# Varying a minibinder against a DUF86 domain-containing protein

The target is a DUF86 domain-containing protein from Bacteroidales.

Target sequence: MQSISKADILDMLLFVEERIALTIERCSGIVSVNDFLYSPDKVDIFDATCMRLQTIGEAVKNIDNLTHHDLLAGYSDVPWKSIIGLRNIISHEYLSIDPAEIFRIVKIHLPQLHSVILKIKDDVDAGSVQDLL

Starting binder: SLLDDPNSIFGRENAGNIEFFKERLRQLARWVQAQKEAKRGRPLTRAEIRALQDRADRIGREARDDDEFAEAMREVREIAHAN

Backbone model:
């Protein structure tokens, strides 16, 4: 059985934070769902966004598993099951992905998640979330 | 990075992400096939389909993360615009 260190948890949280921040930044020019669908330059942004969202979901799942569900349980206002399930939005037919859902995730949900990830990181760093491993 | 270590839990999860990303490239290559068939007014032959899938595989072969696969996706998509 492998324990996870505080340093490893902080590295994982930093990774998630960075992927969220990058996704938000790269979508800053996307102002409507149609930008994802019909602009050649911006359809590449859609592809990249879907890939990053899958990475974010998997990274959050890994944090939750390695902390035995105890770390994220302390932040119960966040819909962690939905975030971890981002992979399911993306995992079936590529051309079936709902661009409106991706747009909503990026523009509404990711900024909220970013703030919570930063708070979790600060709480872990300060030792206010005791080792639950 | 933790994503590059095959012995870490992140390394094992990254291997799963890579497989999903490769499936995405295969799906995109099938879309490219349909675009070329529409443009040419005929189905692609088995050899043409195999060449397209092999090219998409080569483009994605060295990709190791979401950013590199995003670039691979862009490159495969550009095949649809070539004659």
């Amino acid at each position: 059985m492998q324990s996870i260190s505080k340093a490893d948890i902080l590295d994982m949280l930093l990774f998630v934070e960075e992927r969220i921040a990058l996704t938000i930044e790269r979508c800053s020019g996307i102002v409507s769902v149609n930008d994802f669908l019909y602009s050649p330059d911006k359809v590449d942004i859609f592809d990249a966004t879907c890939m990053r969202l899958q990475t974010i979901g998997e990274a959050v799942k890994n944090i939750d598993n390695l902390t035995h569900h105890d770390l994220l349980a302390g932040y119960s206002d966040v819909p962690w099951k939905s975030i971890i399930g981002l992979r399911n939005i993306i995992s079936h037919e590529y051309l079936s992905i709902d661009p409106a859902e991706i747009f909503r995730i990026v523009k509404i949900h990711l900024p909220q998640l970013h703030s919570v990830i930063l708070k979790i990181k600060d709480d872990v760093d300060a030792g206010s979330v005791q080792d639950l491993l | 990075s933790l994503l590059d270590d095959p012995n870490s839990i992140f390394g094992r999860e990254n291997a799963g992400n890579i497989e999903f990303f490769k499936e995405r490239l295969r799906q995109l290559a099938r879309w490219v096939q349909a675009q070329k068939e529409a443009k040419r007014g005929r189905p692609l032959t088995r050899a043409e389909i195999r060449a397209l899938q092999d090219r998409a595989d080569r483009i994605g072969r060295e990709a190791r993360d979401d950013d590199e696969f995003a670039e691979a996706m862009r490159e495969v998509r550009e095949i649809a615009h070539a004659n």

Every structure and binding effect described here is a computed prediction, and none has been measured.

## Helix 1 and the target surface beneath it

Q: In the binder's helix 1, F10 rests on target M12 and W31 on target L95. Would F10V/W31M be worth keeping for binding?

A: Yes, predicted binding improves greatly, and both mutations carry forward. V10 touches target D11, M12 and F15, while M31 stays on target L95. The smaller valine may let the helix settle closer, though neither mutation is tested alone.

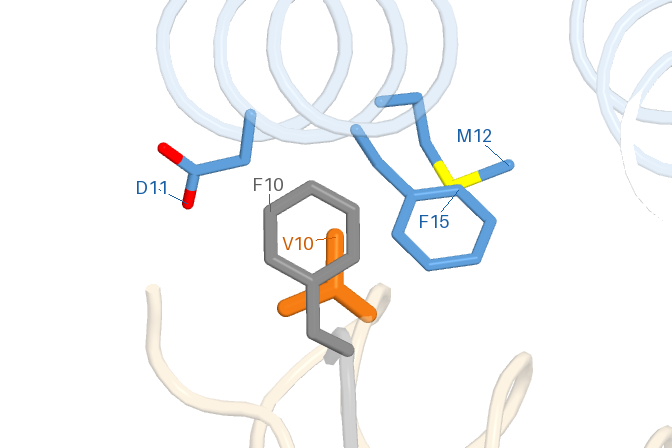
F10V beside target D11, M12 and F15, with the old binder laid onto the new pose (old side chain gray, new orange, target blue). Each close-up shows one of several predicted models, with close polar atoms joined by dashes; a bond that most other predictions lack is treated as absent in the text.

Q: Binder E13, a turn beyond V10, lies against target M12, F15 and A59, hydrogen bonding to N62 and the A59 backbone. Is E13T an improvement over the best design so far?

A: Yes, a predicted improvement, and it is kept. T13 retains target M12, A59 and the N62 hydrogen bond and adds E58, while binder N17 gains a hydrogen bond to target Q54. Threonine probably suits this spot because it is compact, polar and brings no negative charge near E58.

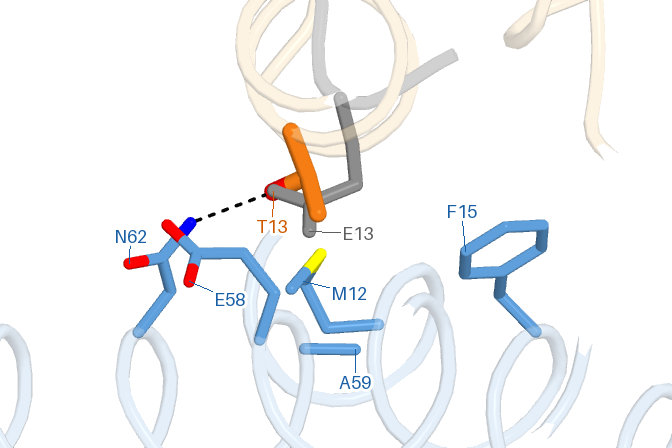
E13T among target M12, F15, E58, A59 and N62.

Q: Binder F21, midway along helix 1, covers target M51 and Q54. What is the expected binding outcome of F21D?

A: Likely much impaired. No reliable bound arrangement emerges, so there are no new contacts to inspect. A short, charged aspartate is presumably a poor replacement for a ring lying on nonpolar methionine.

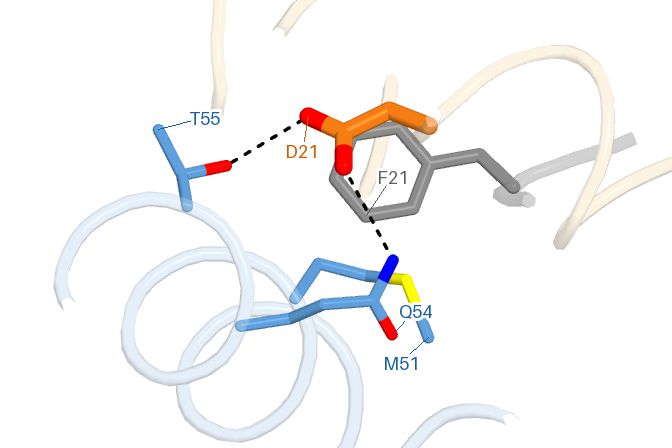
F21D with target M51, Q54 and T55.

## Across helices 1 and 3

Q: Binder R12 in helix 1 only grazes target Q2, and A70 in helix 3 sits on target A48. Is R12Q/A70R an upgrade?

A: No, a large predicted downgrade. Q12 has no lasting contact, R70 touches target D44 and A48, and binder N17 loses its hold on target Q54 and E58. Arginine may be too bulky for alanine's place, but R12Q could contribute too.

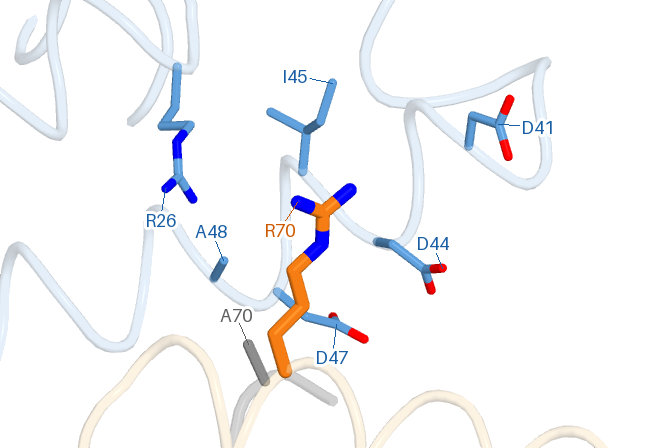
A70R near target D44, D47 and A48.

Q: In helix 1, binder I9 touches target M12 and L66, while T13 meets target M12, E58, A59 and N62. How is binding affected by I9P/T13M?

A: Negatively, the prediction says. P9 trades target L66 for D8. M13 reaches target F15 but cannot keep the hydrogen bond to N62, and binder N17 loses its bond to target Q54. Those losses, or proline's constraint on the backbone, may explain the decline.

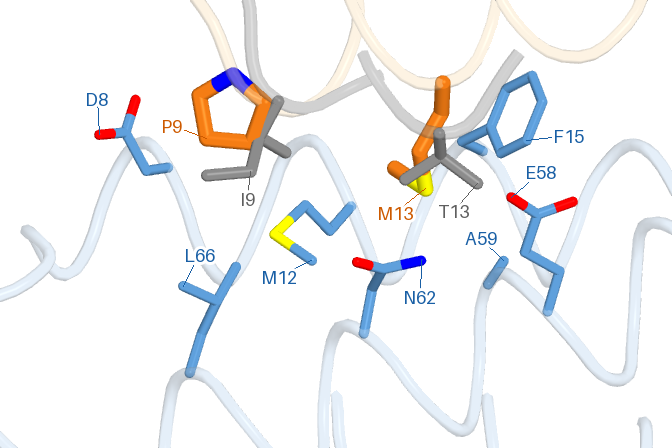
I9P/T13M with target D8, M12, F15, N62 and L66.

Q: Also in helix 1, binder V10 contacts target D11, M12 and F15, and R24 lies along target M51, I90 and Y94. Would V10P/R24G be worth adopting?

A: No, predicted binding falls sharply, and the binder cannot be placed with confidence. Proline and glycine both tend to destabilize helices, and glycine also removes a long contacting side chain, so either could be responsible.

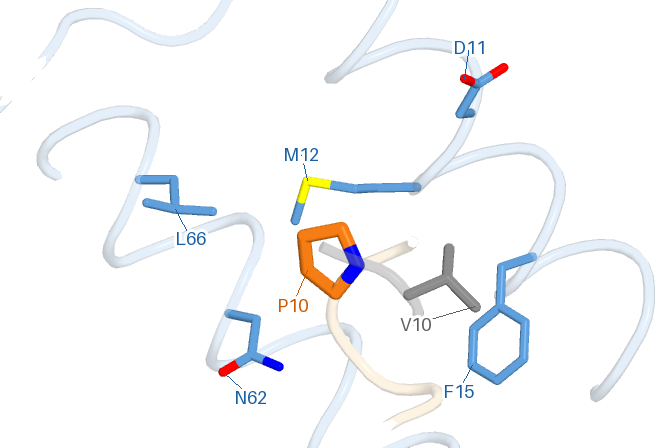
V10P near target D11, M12 and F15.

Q: Binder Q27 in helix 1 hydrogen bonds to the target backbone at H92 and Y94. D67 in helix 3 forms salt bridges with target R19 and R52. Does Q27H/D67W improve on the best design so far?

A: No, it is a big step backward in the prediction, with no convincing complex. Tryptophan cannot supply the charge that pairs with the arginines, and histidine may not reproduce glutamine's bonding geometry.

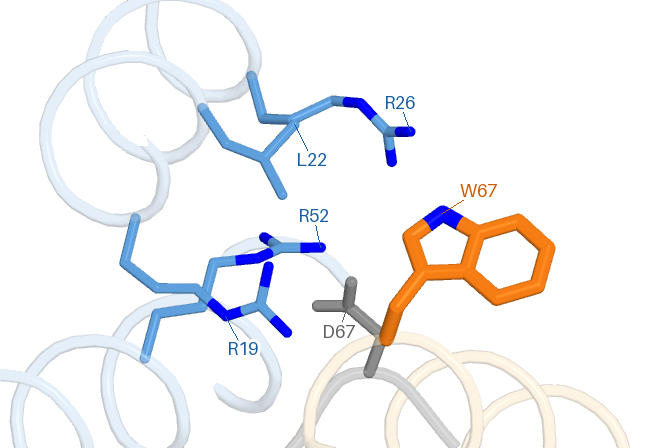
D67W facing target R19, L22, R26 and R52.

Q: Binder R24 rests against target M51, I90 and Y94. What outcome should we expect from R24M alone?

A: Binding is likely comparable, so the best design so far keeps R24. M24 holds the same partners and adds target C50 and S91. This suggests that a long, flexible side chain matters more here than a positive charge.

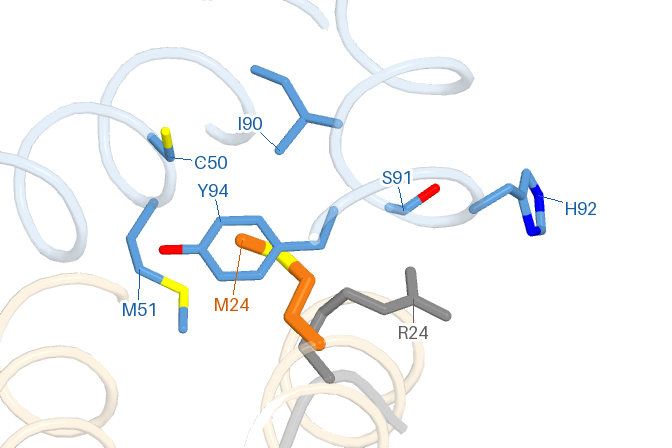
R24M among target C50, M51, I90, S91 and Y94.

## The charged side chains of helix 3

Q: Binder D67 pairs its negative charge with target R19 and R52. Is D67T an upgrade?

A: No, a predicted downgrade. T67 hydrogen bonds to target R52, but the salt bridges are gone. As a lone mutation, it gives fairly direct evidence that this arginine-rich patch prefers an acidic partner.

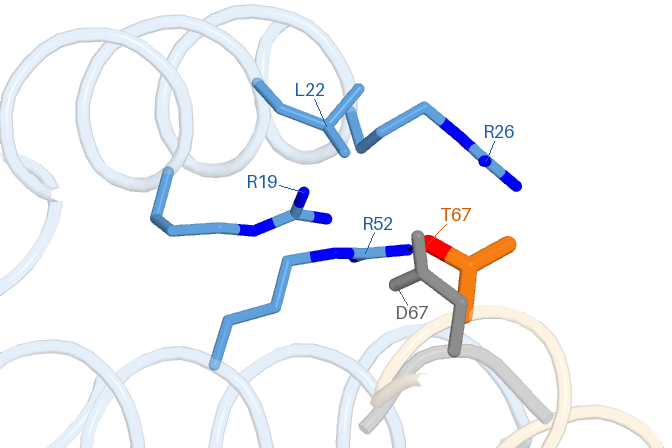
D67T beside target R19, L22, R26 and R52.

Q: Farther along helix 3, binder R74 leans on target D44. How does R74V affect binding?

A: Negatively, as modelled. V74 still touches D44, so the contacts do not explain the drop. Losing a positive charge near an acidic surface, or valine's weaker preference for helices, might account for it.

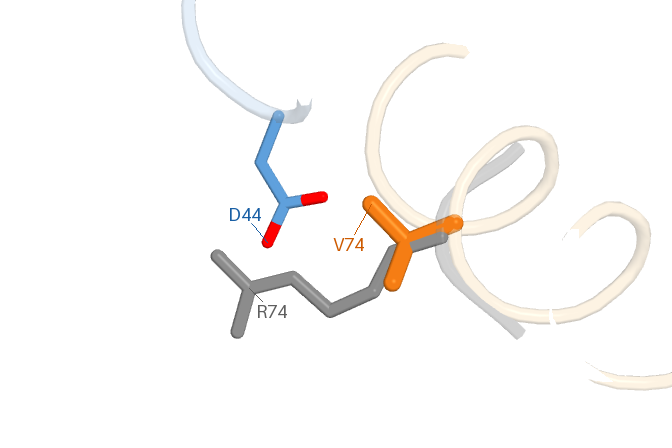
R74V next to target D44.

Q: Binder R24 touches target M51, I90 and Y94, while R77 in helix 3 touches target V43 and forms a salt bridge with D47. Would R24Y/R77K be worth keeping?

A: No, computed binding declines. Y24 retains only target I90, and K77 keeps the bridge to target D47 but leaves V43. A rigid ring and a shorter basic side chain may each follow the surface less well than arginine.

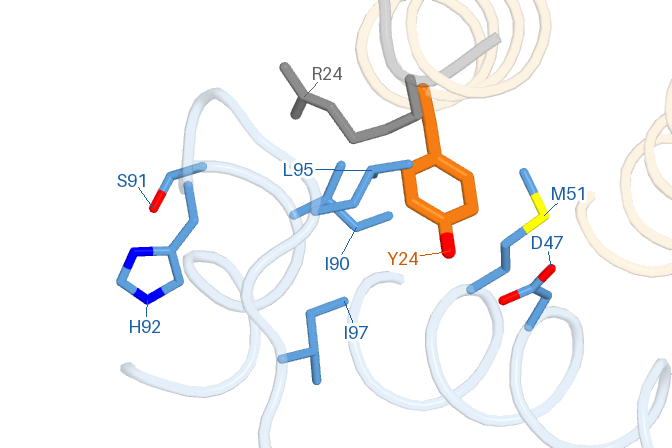
R24Y near target M51, I90, S91 and H92.

## Around target M51 and Y94

Q: Binder T13 hydrogen bonds to target N62 and touches M12, E58 and A59. In helix 3, binder M73 spans target D47, M51 and Y94. Is T13M/M73F an improvement?

A: No, it is a predicted step backward. M13 again gains target F15 and gives up the N62 hydrogen bond, while F73 reaches only target M51. Both mutations plausibly cost something, though their shares cannot be separated.

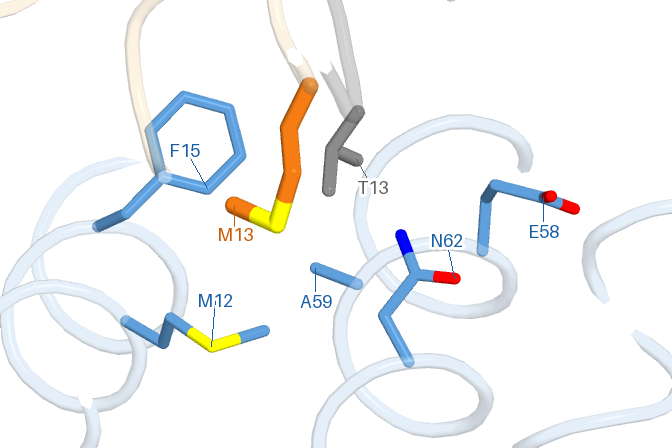
T13M among target M12, F15, E58, A59 and N62.

Q: Along helix 1, binder F21 sits on target M51 and Q54, and M31 on target L95. What is the expected outcome of F21W/M31W?

A: Binding is likely much impaired. W21 still touches target M51 and even hydrogen bonds to Q54, and W31 stays on target L95, so the contacts offer little explanation. One possibility is that the larger ring at position 21 fits awkwardly in the middle of the interface.

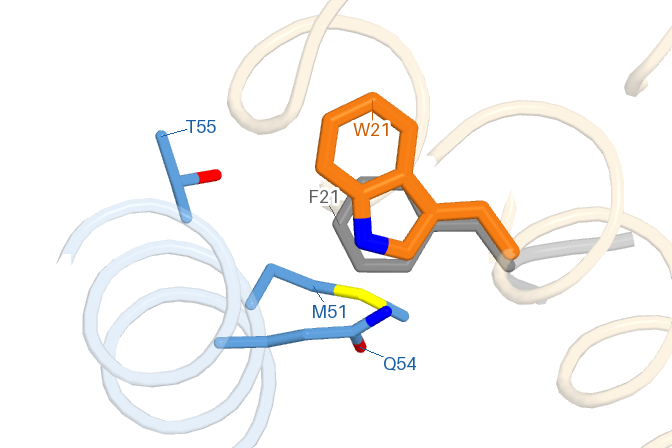
F21W against target M51, Q54 and T55.

Q: Binder Q27 bonds to the backbone of target H92 and Y94, and M73 contacts target D47, M51 and Y94. Is Q27A/M73F an upgrade?

A: No, it is modelled as a downgrade. A27 has no stable contact with the target, and F73 again keeps only target M51. Both positions let go of target Y94, which may loosen this end of the interface.

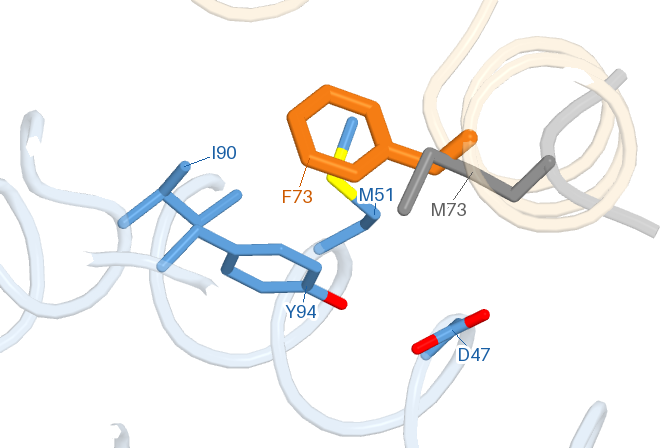
M73F with target D47, M51, I90 and Y94.

Q: Binder M31 touches target L95, and D67 forms salt bridges with target R19 and R52. How is binding affected by M31W/D67E?

A: Positively, according to the prediction, and this becomes the best design so far. W31 covers target Y94 as well as L95, and binder L28 joins it on Y94. E67 keeps the salt bridge to target R52 but not R19. Broader packing with the negative charge preserved may be the reason, though neither mutation can take the credit alone.

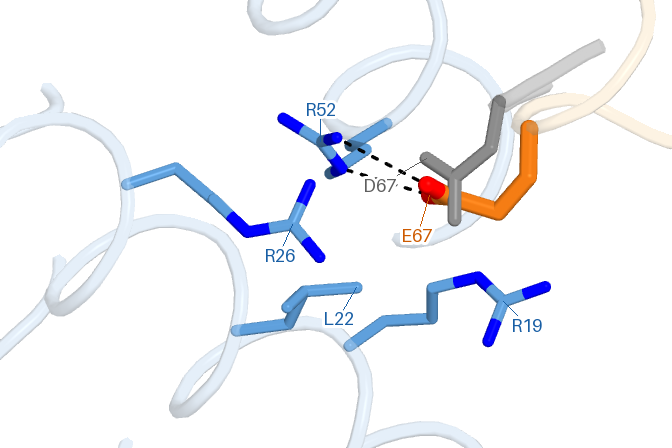
D67E facing target R19, L22, R26 and R52.

## The binder's loops

Q: In the binder's N-terminal loop, L2 touches target D11 and L3 rests on target F15. Would L2Y/L3E be worth adopting?

A: No, predicted binding drops steeply. Y2 only brushes target D11, L14 and F15, and binder T13 slips off target M12. E3 stays on target F15 and gains a salt bridge to R19, which apparently cannot make up for replacing the leucines.

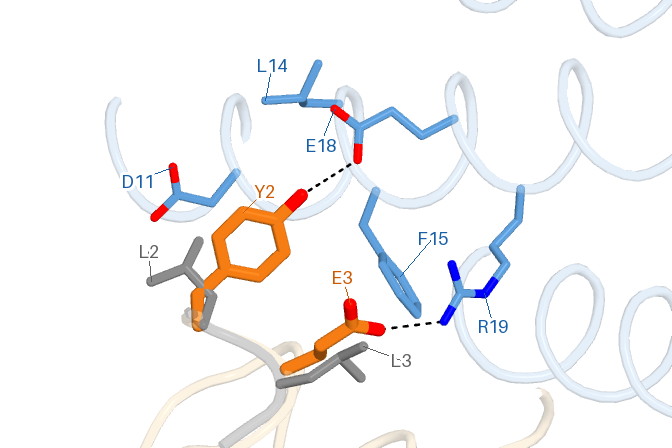
L2Y/L3E near target D11, L14, F15, E18 and R19.

Q: Binder L3 lies on target F15, while D65, in the loop before helix 3, skims target R19. Does L3F/D65E improve on the best design so far?

A: No, it is a major predicted setback, and no dependable binding pose is found. Both mutations preserve chemical character but add size, so crowding is possible, though there are no contacts to confirm it.

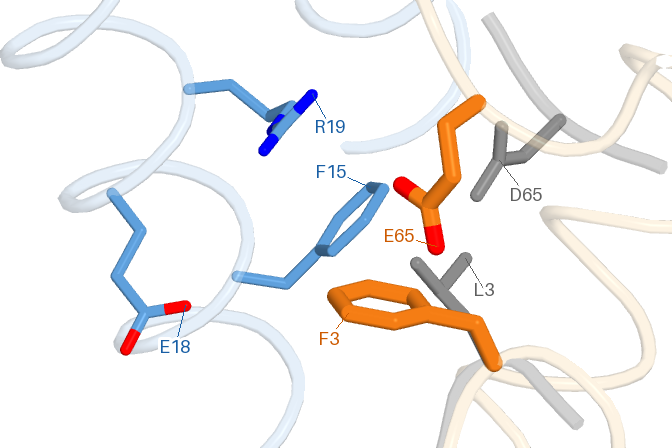
L3F/D65E with target F15, E18 and R19.

## The central patch and the target loop beside it

Q: Binder R24 now touches target M51 and Y94 and bonds to the H92 backbone. Binder D66, in helix 3, touches target M51, forms a salt bridge with R19 and hydrogen bonds to T55. What should we expect from R24F/D66W?

A: Binding is likely far weaker. F24 contacts target I90 and Y94, and W66 only target T55. The polar bonds at both positions vanish, as do their contacts with target M51, so either mutation could drive the loss.

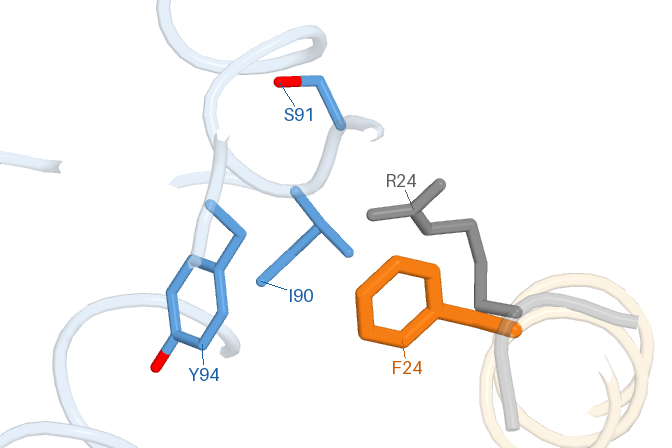
R24F beside target I90, S91 and Y94, with the old binder laid onto the new pose.

Q: In helix 1, binder F21 covers target M51 and Q54, and Q27 now rests against target E93. Is F21V/Q27Y an upgrade?

A: No, a severe predicted downgrade, without a trustworthy model of the complex. Valine may be too small to cover M51, and tyrosine may fit poorly against the target loop.

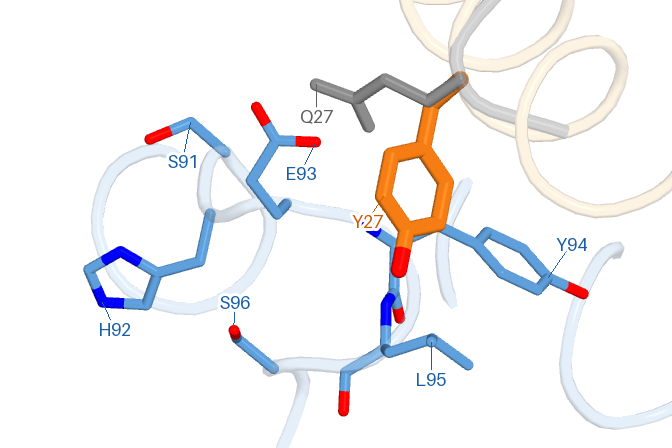
Q27Y near target H92, E93 and Y94, with the variant laid onto the earlier design's pose.

## The whole interface

The best design overall is the one produced by M31W/D67E. Since that restores the original W31, it differs from the start by F10V/E13T/D67E. Its predicted binding is far better than the starting binder's, and its interface is modelled with confidence.

Final binder: SLLDDPNSIVGRTNAGNIEFFKERLRQLARWVQAQKEAKRGRPLTRAEIRALQDRADRIGREARDDEEFAEAMREVREIAHAN

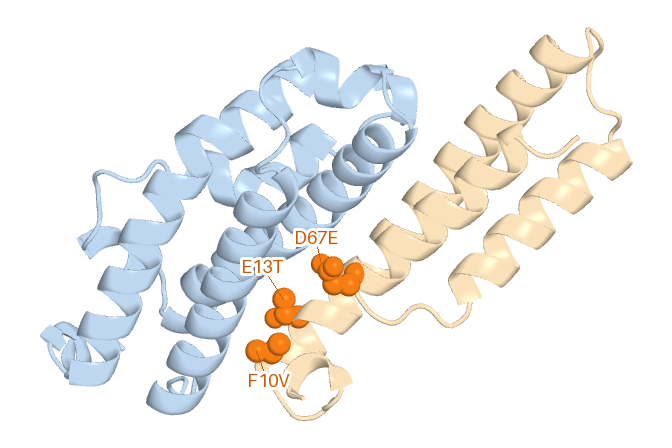
The final complex, with the target pale blue, the binder pale orange and side chains that differ from the start as orange spheres.

The predictions favor a binder that covers target M51, I90 and Y94 with well-fitted, mostly nonpolar side chains, here F20, F21, L28, W31, F69 and M73. Phenylalanine is the preferred residue at binder position 21, where aspartate fares badly alone and tryptophan and valine do so in pairs. Positions 24 and 73 appear to want length and flexibility: arginine or methionine at 24, and methionine at 73. Every variant with an aromatic ring at either position loses ground, although each carries another mutation.

Near target M12 and F15, the favored binder has compact V10, a small hydrogen-bonding T13 facing target N62, and leucines at positions 2 and 3. Binder N17 and Q27 provide polar side chains by target Q54 and the loop at E93. Along helix 3, the predictions favor complementary charge, with acids at 66 and 67 facing target R19 and R52, and arginines at 74 and 77 facing target D44 and D47.

They argue against removing the charge at binder position 67 or 74. On the less certain evidence of paired mutations, they also disfavor proline or glycine at the contact positions of helix 1, and bulky replacements at 13, 66, 67 and 70.